# Designing a minibinder for phage T3 gene 1.2 protein

The target is the gene 1.2 protein of Enterobacteria phage T3. Its binding site combines several strands, a helix and nearby loops.

Target sequence: MMMGRIYSGNLNDYKDAVARLQEDHDVTVKMESFSYENPAKMCRSCGEVLSVFTRSGHLVASRTFEHSDSDVQINAQTAWLRKVHSELKHWK

Starting minibinder, 67 residues long: SLSPDEIAYPFSAQLDGRTIRVILPSKKPFKTHAELARRAEEIARAIAKENGADEPLIFFDPSPFPQ

Folding the sequences together gives this model.
Amino acid sequence: MMMGRIYSGNLNDYKDAVARLQEDHDVTVKMESFSYENPAKMCRSCGEVLSVFTRSGHLVASRTFEHSDSDVQINAQTAWLRKVHSELKHWK
Amino acid sequence: SLSPDEIAYPFSAQLDGRTIRVILPSKKPFKTHAELARRAEEIARAIAKENGADEPLIFFDPSPFPQ
């Protein structure tokens, strides 16, 4: 049985994006899984939400990432983290 | 334009370097960040499509970017 795989380079890029965002802007990145019943499809829809919080715990940014191919999903998450990092540079 | 029984969830949508302030009204408080994010994403994507913009970035109140 083959399990879904993320290339180690893609995972390293993701971890770097998280670390840079947290370090450069003094924020915390959290990932939480979600799922809900979809009555129209008679199945569950699921994914992860990434959230960025200030040190005081205020939500700054968030985006959902529905489950898909693992390389596609991790690359989309990395791209979003980098956009948030770039945008936060304009704070003060 | 908010009904008296609605809760306002302000957020900012970044569209190609411009920021638009948006109010998401809801008759019930959102239970999770995922639910809030999905609803804000729907609105922001509709606005982006109307303006021919790429995937919007969404920030929540307090906004990190003054208007």

All structures and binding outcomes here are computed predictions, not laboratory measurements. Each mutant is built from and compared with the reference, the best design so far. Residues belong to the binder unless marked as the target's.

## 1. Position 58

Does binding survive leucine in place of Ile58, a strand residue that grazes target Val60, Ala61 and Ser62?

Predicted binding weakens, and the change is dropped. No reliable bound arrangement emerges. Isoleucine branches next to the backbone, which suits strands, so leucine may support this one less well.

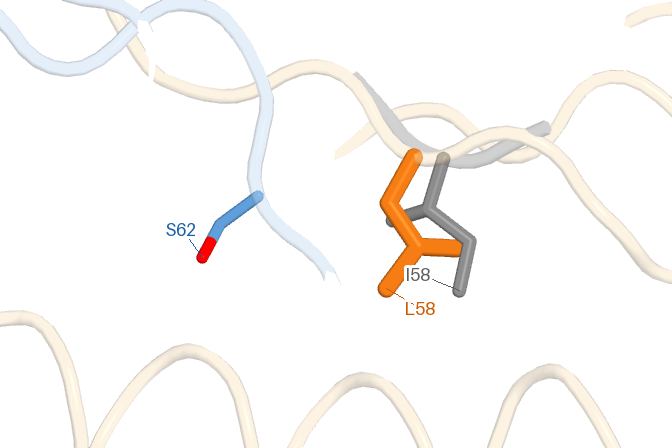
Leucine in place of Ile58 near target Ser62, with the old side chain gray, the new one orange and the target blue. The close-ups each come from a single predicted structure, whose polar contacts are dashed; the text goes by what most predictions agree on, which may be fewer bonds.

## 2. Position 41

How does affinity respond to lysine in place of Glu41, a helix residue that touches target Arg63 and hydrogen-bonds to target Thr64?

Predicted affinity falls, so Glu41 stays. The mutant cannot be placed with confidence. Lysine's side chain cannot accept hydrogen bonds and may repel the target's arginine.

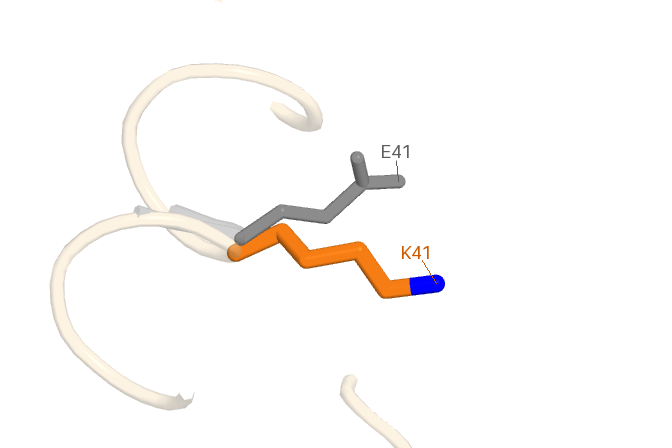
Lysine in place of Glu41, with the old binder overlaid on the new pose.

## 3. Position 65

What happens with histidine in place of Phe65, a loop residue resting on target Leu88?

Predicted binding increases, making this the reference. His65 has no lasting contact with the target, so the contacts leave the gain unexplained.

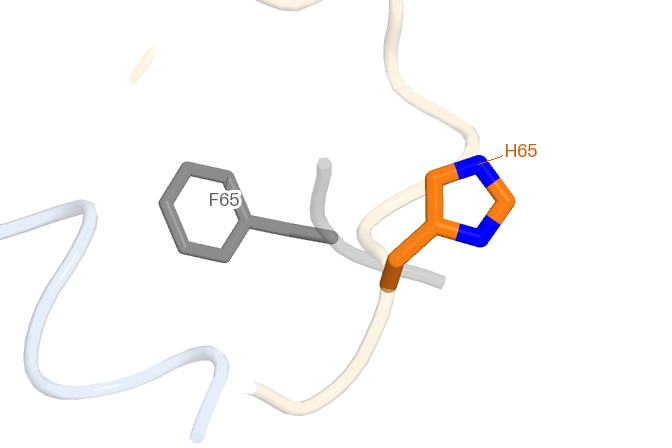
Histidine in place of Phe65, with the old binder overlaid on the new pose.

## 4. Position 60

Strand residue Phe60 lies against target Leu59, Ala61 and Ser62, its backbone hydrogen-bonded to that of target Val60. Does a mutant with glutamine in its place bind more poorly or more strongly?

It is predicted to bind far more poorly and is discarded. Its placement is uncertain. Glutamine could make the same backbone bond, so lost aromatic packing is the likelier cause.

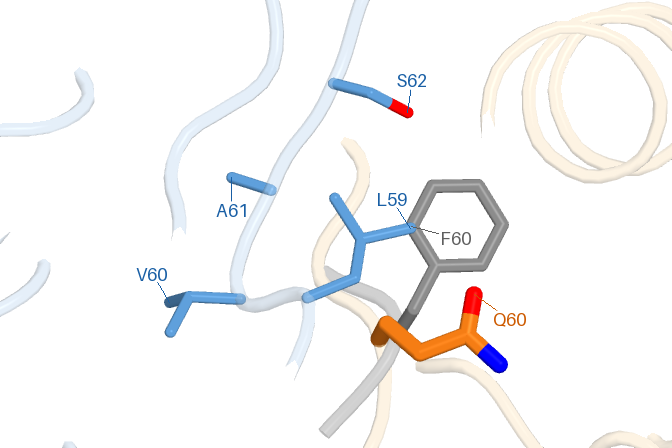
Glutamine in place of Phe60, with target Leu59, Val60, Ala61 and Ser62.

## 5. Positions 64 and 67

In the tail, Pro64 touches target Trp91, while Gln67 has no regular partner. Is leucine in place of Pro64, with tryptophan in place of Gln67, a good or bad idea?

Probably bad: predicted binding seems to drop, and the reference stands. Leu64 makes no stable contact, and Trp67 only brushes target Gly57 and Leu59. Pro62 gains contacts with target Thr54 and His58, suggesting a rearranged tail, but neither change can be singled out.

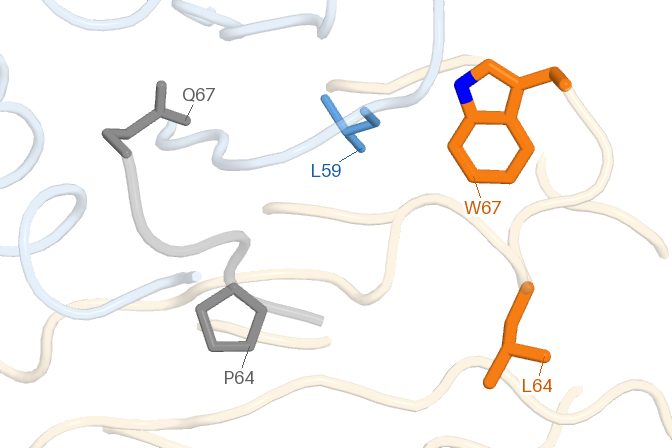
Leucine in place of Pro64 and tryptophan in place of Gln67, with target Leu59 and the old binder overlaid on the new pose.

## 6. Positions 14 and 65

Strand residue Gln14 hydrogen-bonds to target Glu87, while His65 lacks a steady partner. Does binding survive valine in place of Gln14 and phenylalanine in place of His65?

Yes, and it is predicted to improve, so both are kept. Val14 touches target Glu87 without the hydrogen bond, and Phe65 meets target Val27, Thr54 and Leu88. With Phe65 restored, only Val14 differs from the start, so it accounts for the gain over that design, perhaps because valine favors strands.

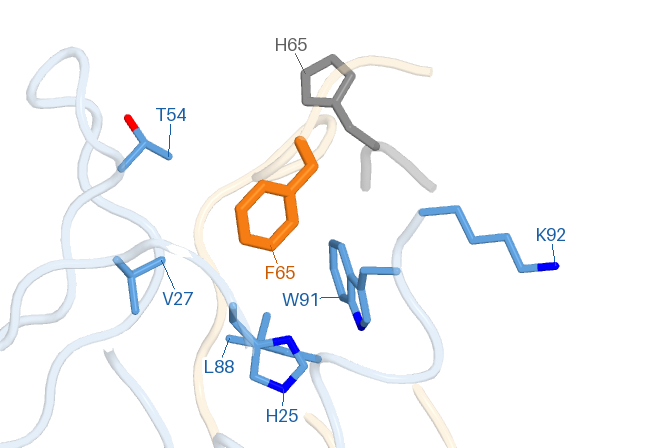
Phenylalanine in place of His65, among target residues including Val27, Thr54 and Leu88.

## 7. Position 12

How does affinity respond to isoleucine in place of Ser12, a strand residue just reaching target Trp91?

Predicted affinity rises, and Ile12 is kept. It packs against that tryptophan, whose broad ring probably suits a larger nonpolar partner. Ser63 also gains a hydrogen bond to the backbone of target Leu59.

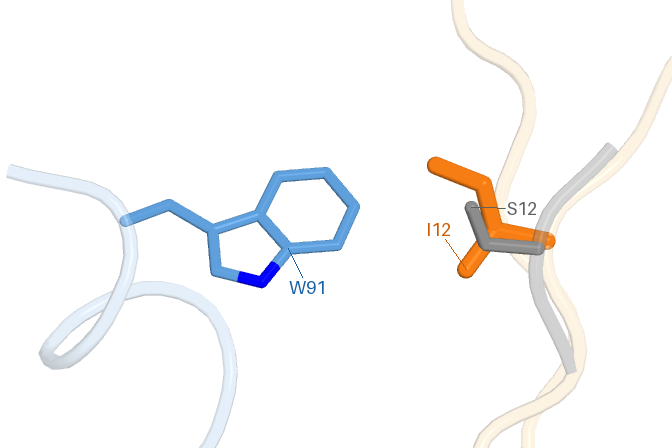
Isoleucine in place of Ser12, beside target Trp91.

## 8. Positions 14 and 34

Val14 touches target Glu87, and helix residue Ala34 meets target Phe34 and Val49. What happens with leucine in place of both Val14 and Ala34?

Predicted binding decreases sharply, and neither is kept. The leucines retain those partners, but among shifts elsewhere, Glu55 loses its salt bridge to target Arg63. Extra bulk at either position may disturb the fit.

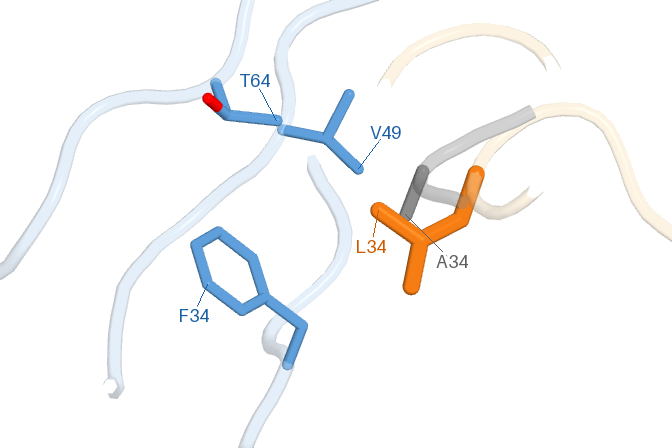
Leucine in place of Ala34, with target Phe34, Val49 and Thr64.

## 9. Position 59

Strand residue Phe59 nestles among target Val60, Ala61, Val84, Glu87, Leu88 and Trp91. Does a mutant with arginine in its place bind more poorly or more strongly?

Far more poorly, in the prediction, so Phe59 stays. No dependable complex emerges. Burying a charge in this largely nonpolar pocket is probably costly, even with the target's glutamate nearby.

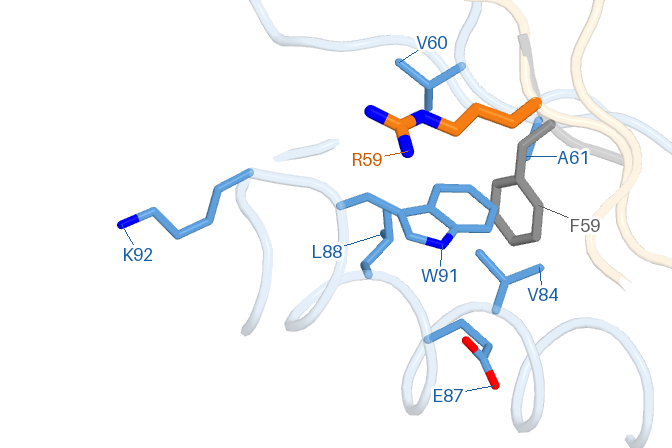
Arginine in place of Phe59, among target residues including Val84, Leu88 and Trp91.

## 10. Position 45

Is glutamine in place of Arg45, a helix residue close to the like-charged target Arg63, a good or bad idea?

Bad: predicted binding drops steeply, and Arg45 stays. Gln45 finds no lasting partner, while His33, Ala34 and Glu55 each lose a contact and the tail gains others. Arginine may help position the helix, outweighing any repulsion.

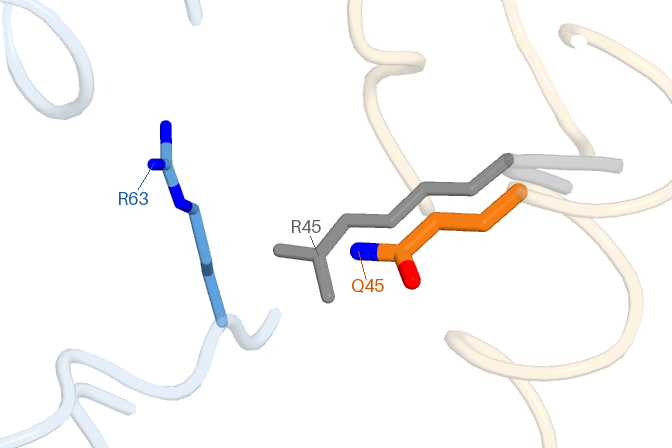
Glutamine in place of Arg45, with target Arg63.

## 11. Position 33

Does binding survive lysine in place of His33, a helix residue lying against target Phe53 and Leu59?

Yes, predicted binding is about the same, and the reference stands. Lys33 keeps only the contact with target Phe53, where its hydrocarbon stem may stand in for the histidine ring.

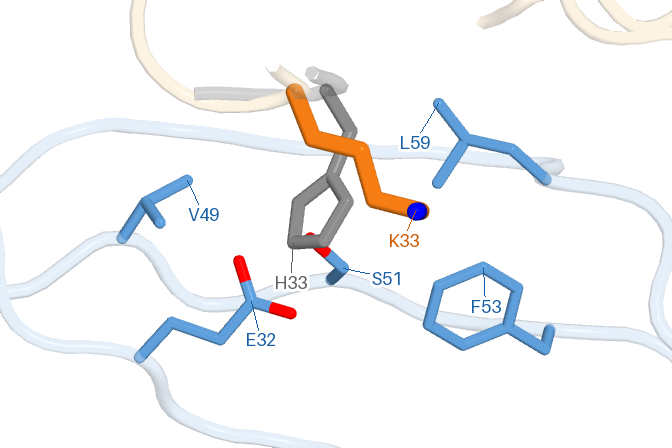
Lysine in place of His33, among target residues including Phe53 and Leu59.

## 12. Position 41

How does affinity respond to serine in place of Glu41, which hydrogen-bonds to both backbone and side chain of target Thr64?

Predicted affinity falls greatly, and the change is dropped. Ser41 only grazes that threonine, which bonds to Arg45 instead. Together with the lysine mutant, this suggests a need for glutamate's reach and its hydrogen-bond acceptors.

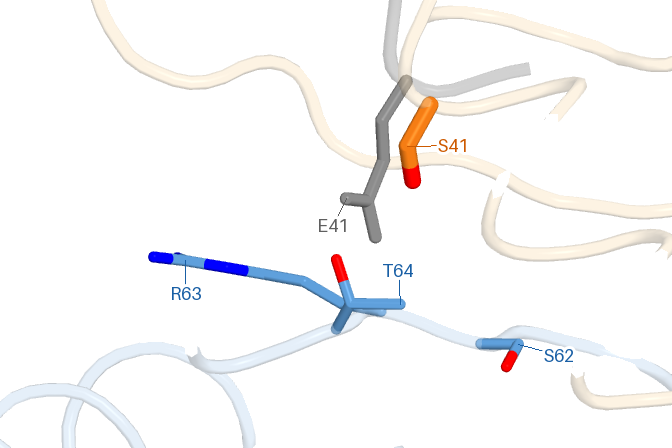
Serine in place of Glu41, with target Ser62, Arg63 and Thr64.

## 13. Position 67

What happens with leucine in place of Gln67, the terminal residue, which now brushes target Ser56?

Predicted binding stays put, as does the reference. Leu67 lies against target Ser56, Gly57 and His58, but a probably mobile chain end may gain little from this fairly polar patch.

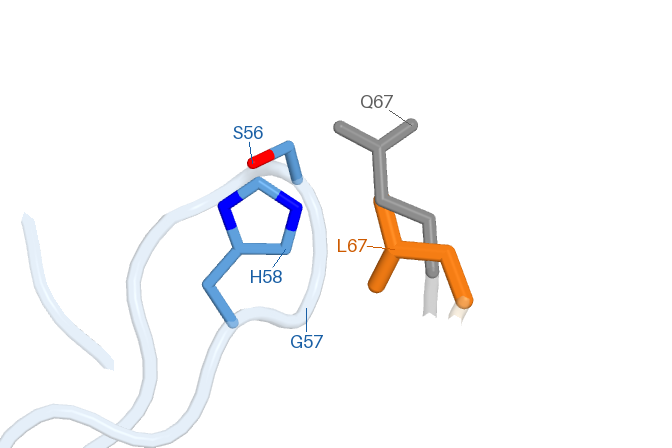
Leucine in place of Gln67, with target Ser56, Gly57 and His58.

## 14. Position 33

His33 touches target Phe53 and Leu59. Does a mutant with isoleucine in its place bind more poorly or more strongly?

It is predicted to bind more strongly and becomes the reference. Ile33 meets target Ser51 and Phe53, although Ser63 loses its hydrogen bond. A compact nonpolar side chain probably suits the target's aromatic ring better than histidine or lysine does.

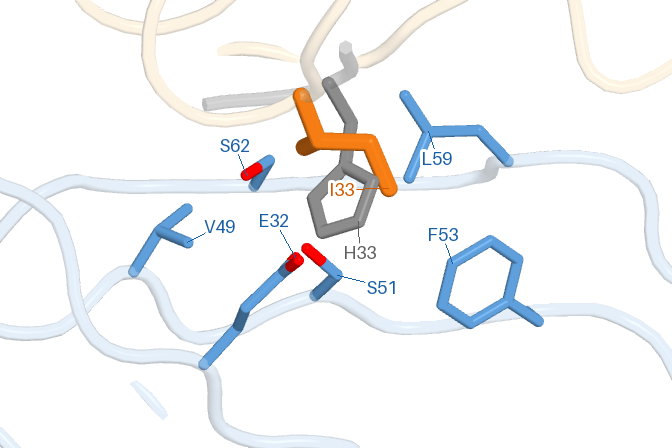
Isoleucine in place of His33, among target residues including Ser51, Phe53 and Leu59.

## 15. Position 58

Is phenylalanine in place of Ile58, which lightly touches the target strand from Val60 to Ser62, a good or bad idea?

Bad: predicted binding drops sharply, so Ile58 stays. Phe58 presses on target Ser62 and Arg63. Glu41 gains a salt bridge to that arginine but loses its hydrogen bonds to target Thr64. The ring may crowd Glu41, and like leucine it lacks isoleucine's early branch.

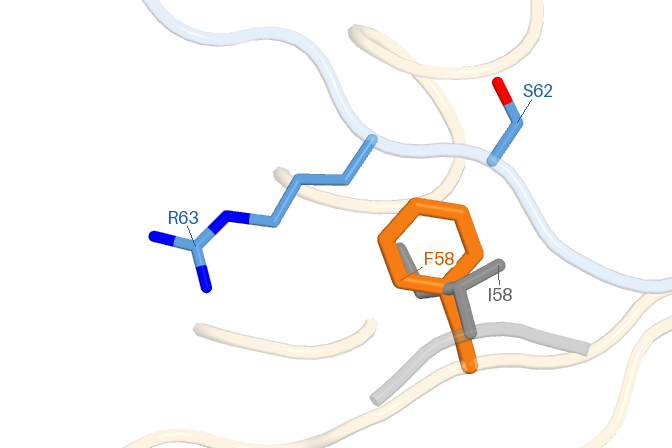
Phenylalanine in place of Ile58, with target Ser62 and Arg63.

## 16. Position 57

Does binding survive valine in place of Leu57, a strand residue resting on Lys83 and Glu87 of the target helix?

Yes, and predicted binding improves, so Val57 is kept. It touches only target Lys83, but Ile33, Phe60 and Ser63 regain contacts with target Leu59, Val60 and His58, respectively. The smaller, strand-favoring residue may let the interface settle.

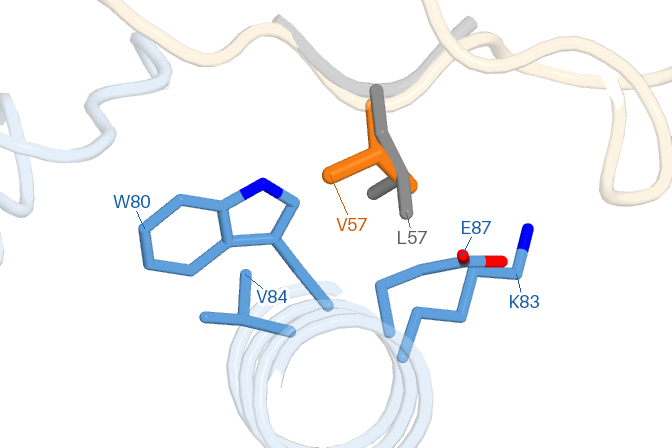
Valine in place of Leu57, with target Trp80, Lys83, Val84 and Glu87.

## 17. Position 17

How does affinity respond to tyrosine in place of Gly17, a loop residue that skims target Glu87?

Predicted affinity holds steady, and the reference stands. Tyr17 makes no persistent contact, so its ring probably adds nothing to the interface.

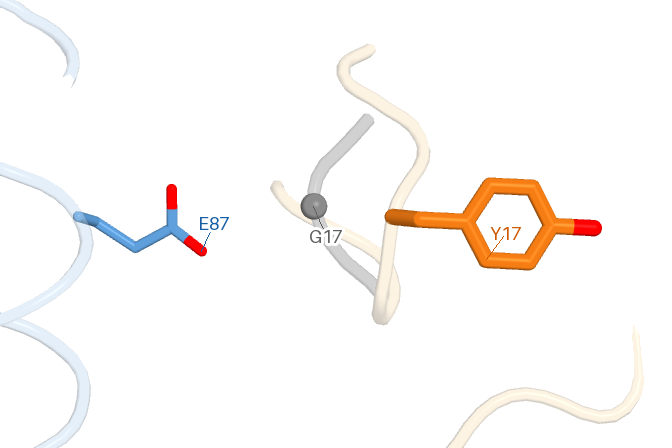
Tyrosine in place of Gly17, with target Glu87.

## What this target wants

The best design is mutant 16, which carries Ile12, Val14, Ile33 and Val57 and is predicted to bind far better than the start.

Final sequence: SLSPDEIAYPFIAVLDGRTIRVILPSKKPFKTIAELARRAEEIARAIAKENGADEPVIFFDPSPFPQ

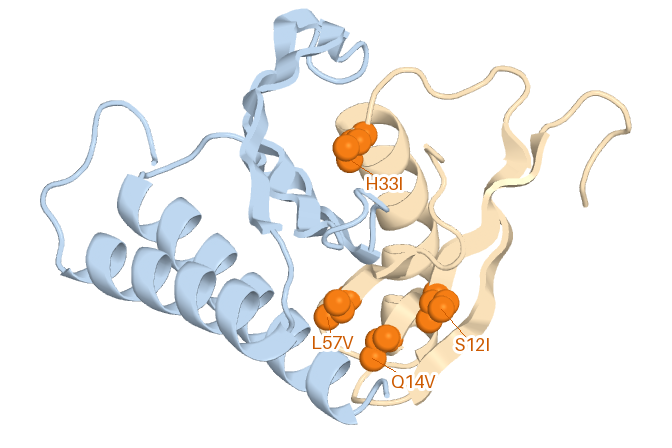
The final complex, with the target pale blue, the binder pale orange and side chains that differ from the start as orange spheres.

The predictions favor an aromatic center, with Phe59 between the target's strand and helix and Phe60 pairing its backbone with target Val60. Nearby strand positions do best with nonpolar side chains branched next to the backbone: Ile58, along with Ile12, Val14 and Val57, which face target Trp91, Glu87 and Lys83, respectively.

On the binder's helix, they favor nonpolar Ile33 against target Phe53, Glu41 hydrogen-bonded to target Thr64, and Arg45 despite its like-charged neighbor.

They argue against polar replacements for the central phenylalanines, shortening Glu41 or reversing its charge, leucine or phenylalanine at position 58, and enlarging positions 14 and 34 together. Hydrophobic side chains at loop positions 17 and 67 bring no predicted benefit.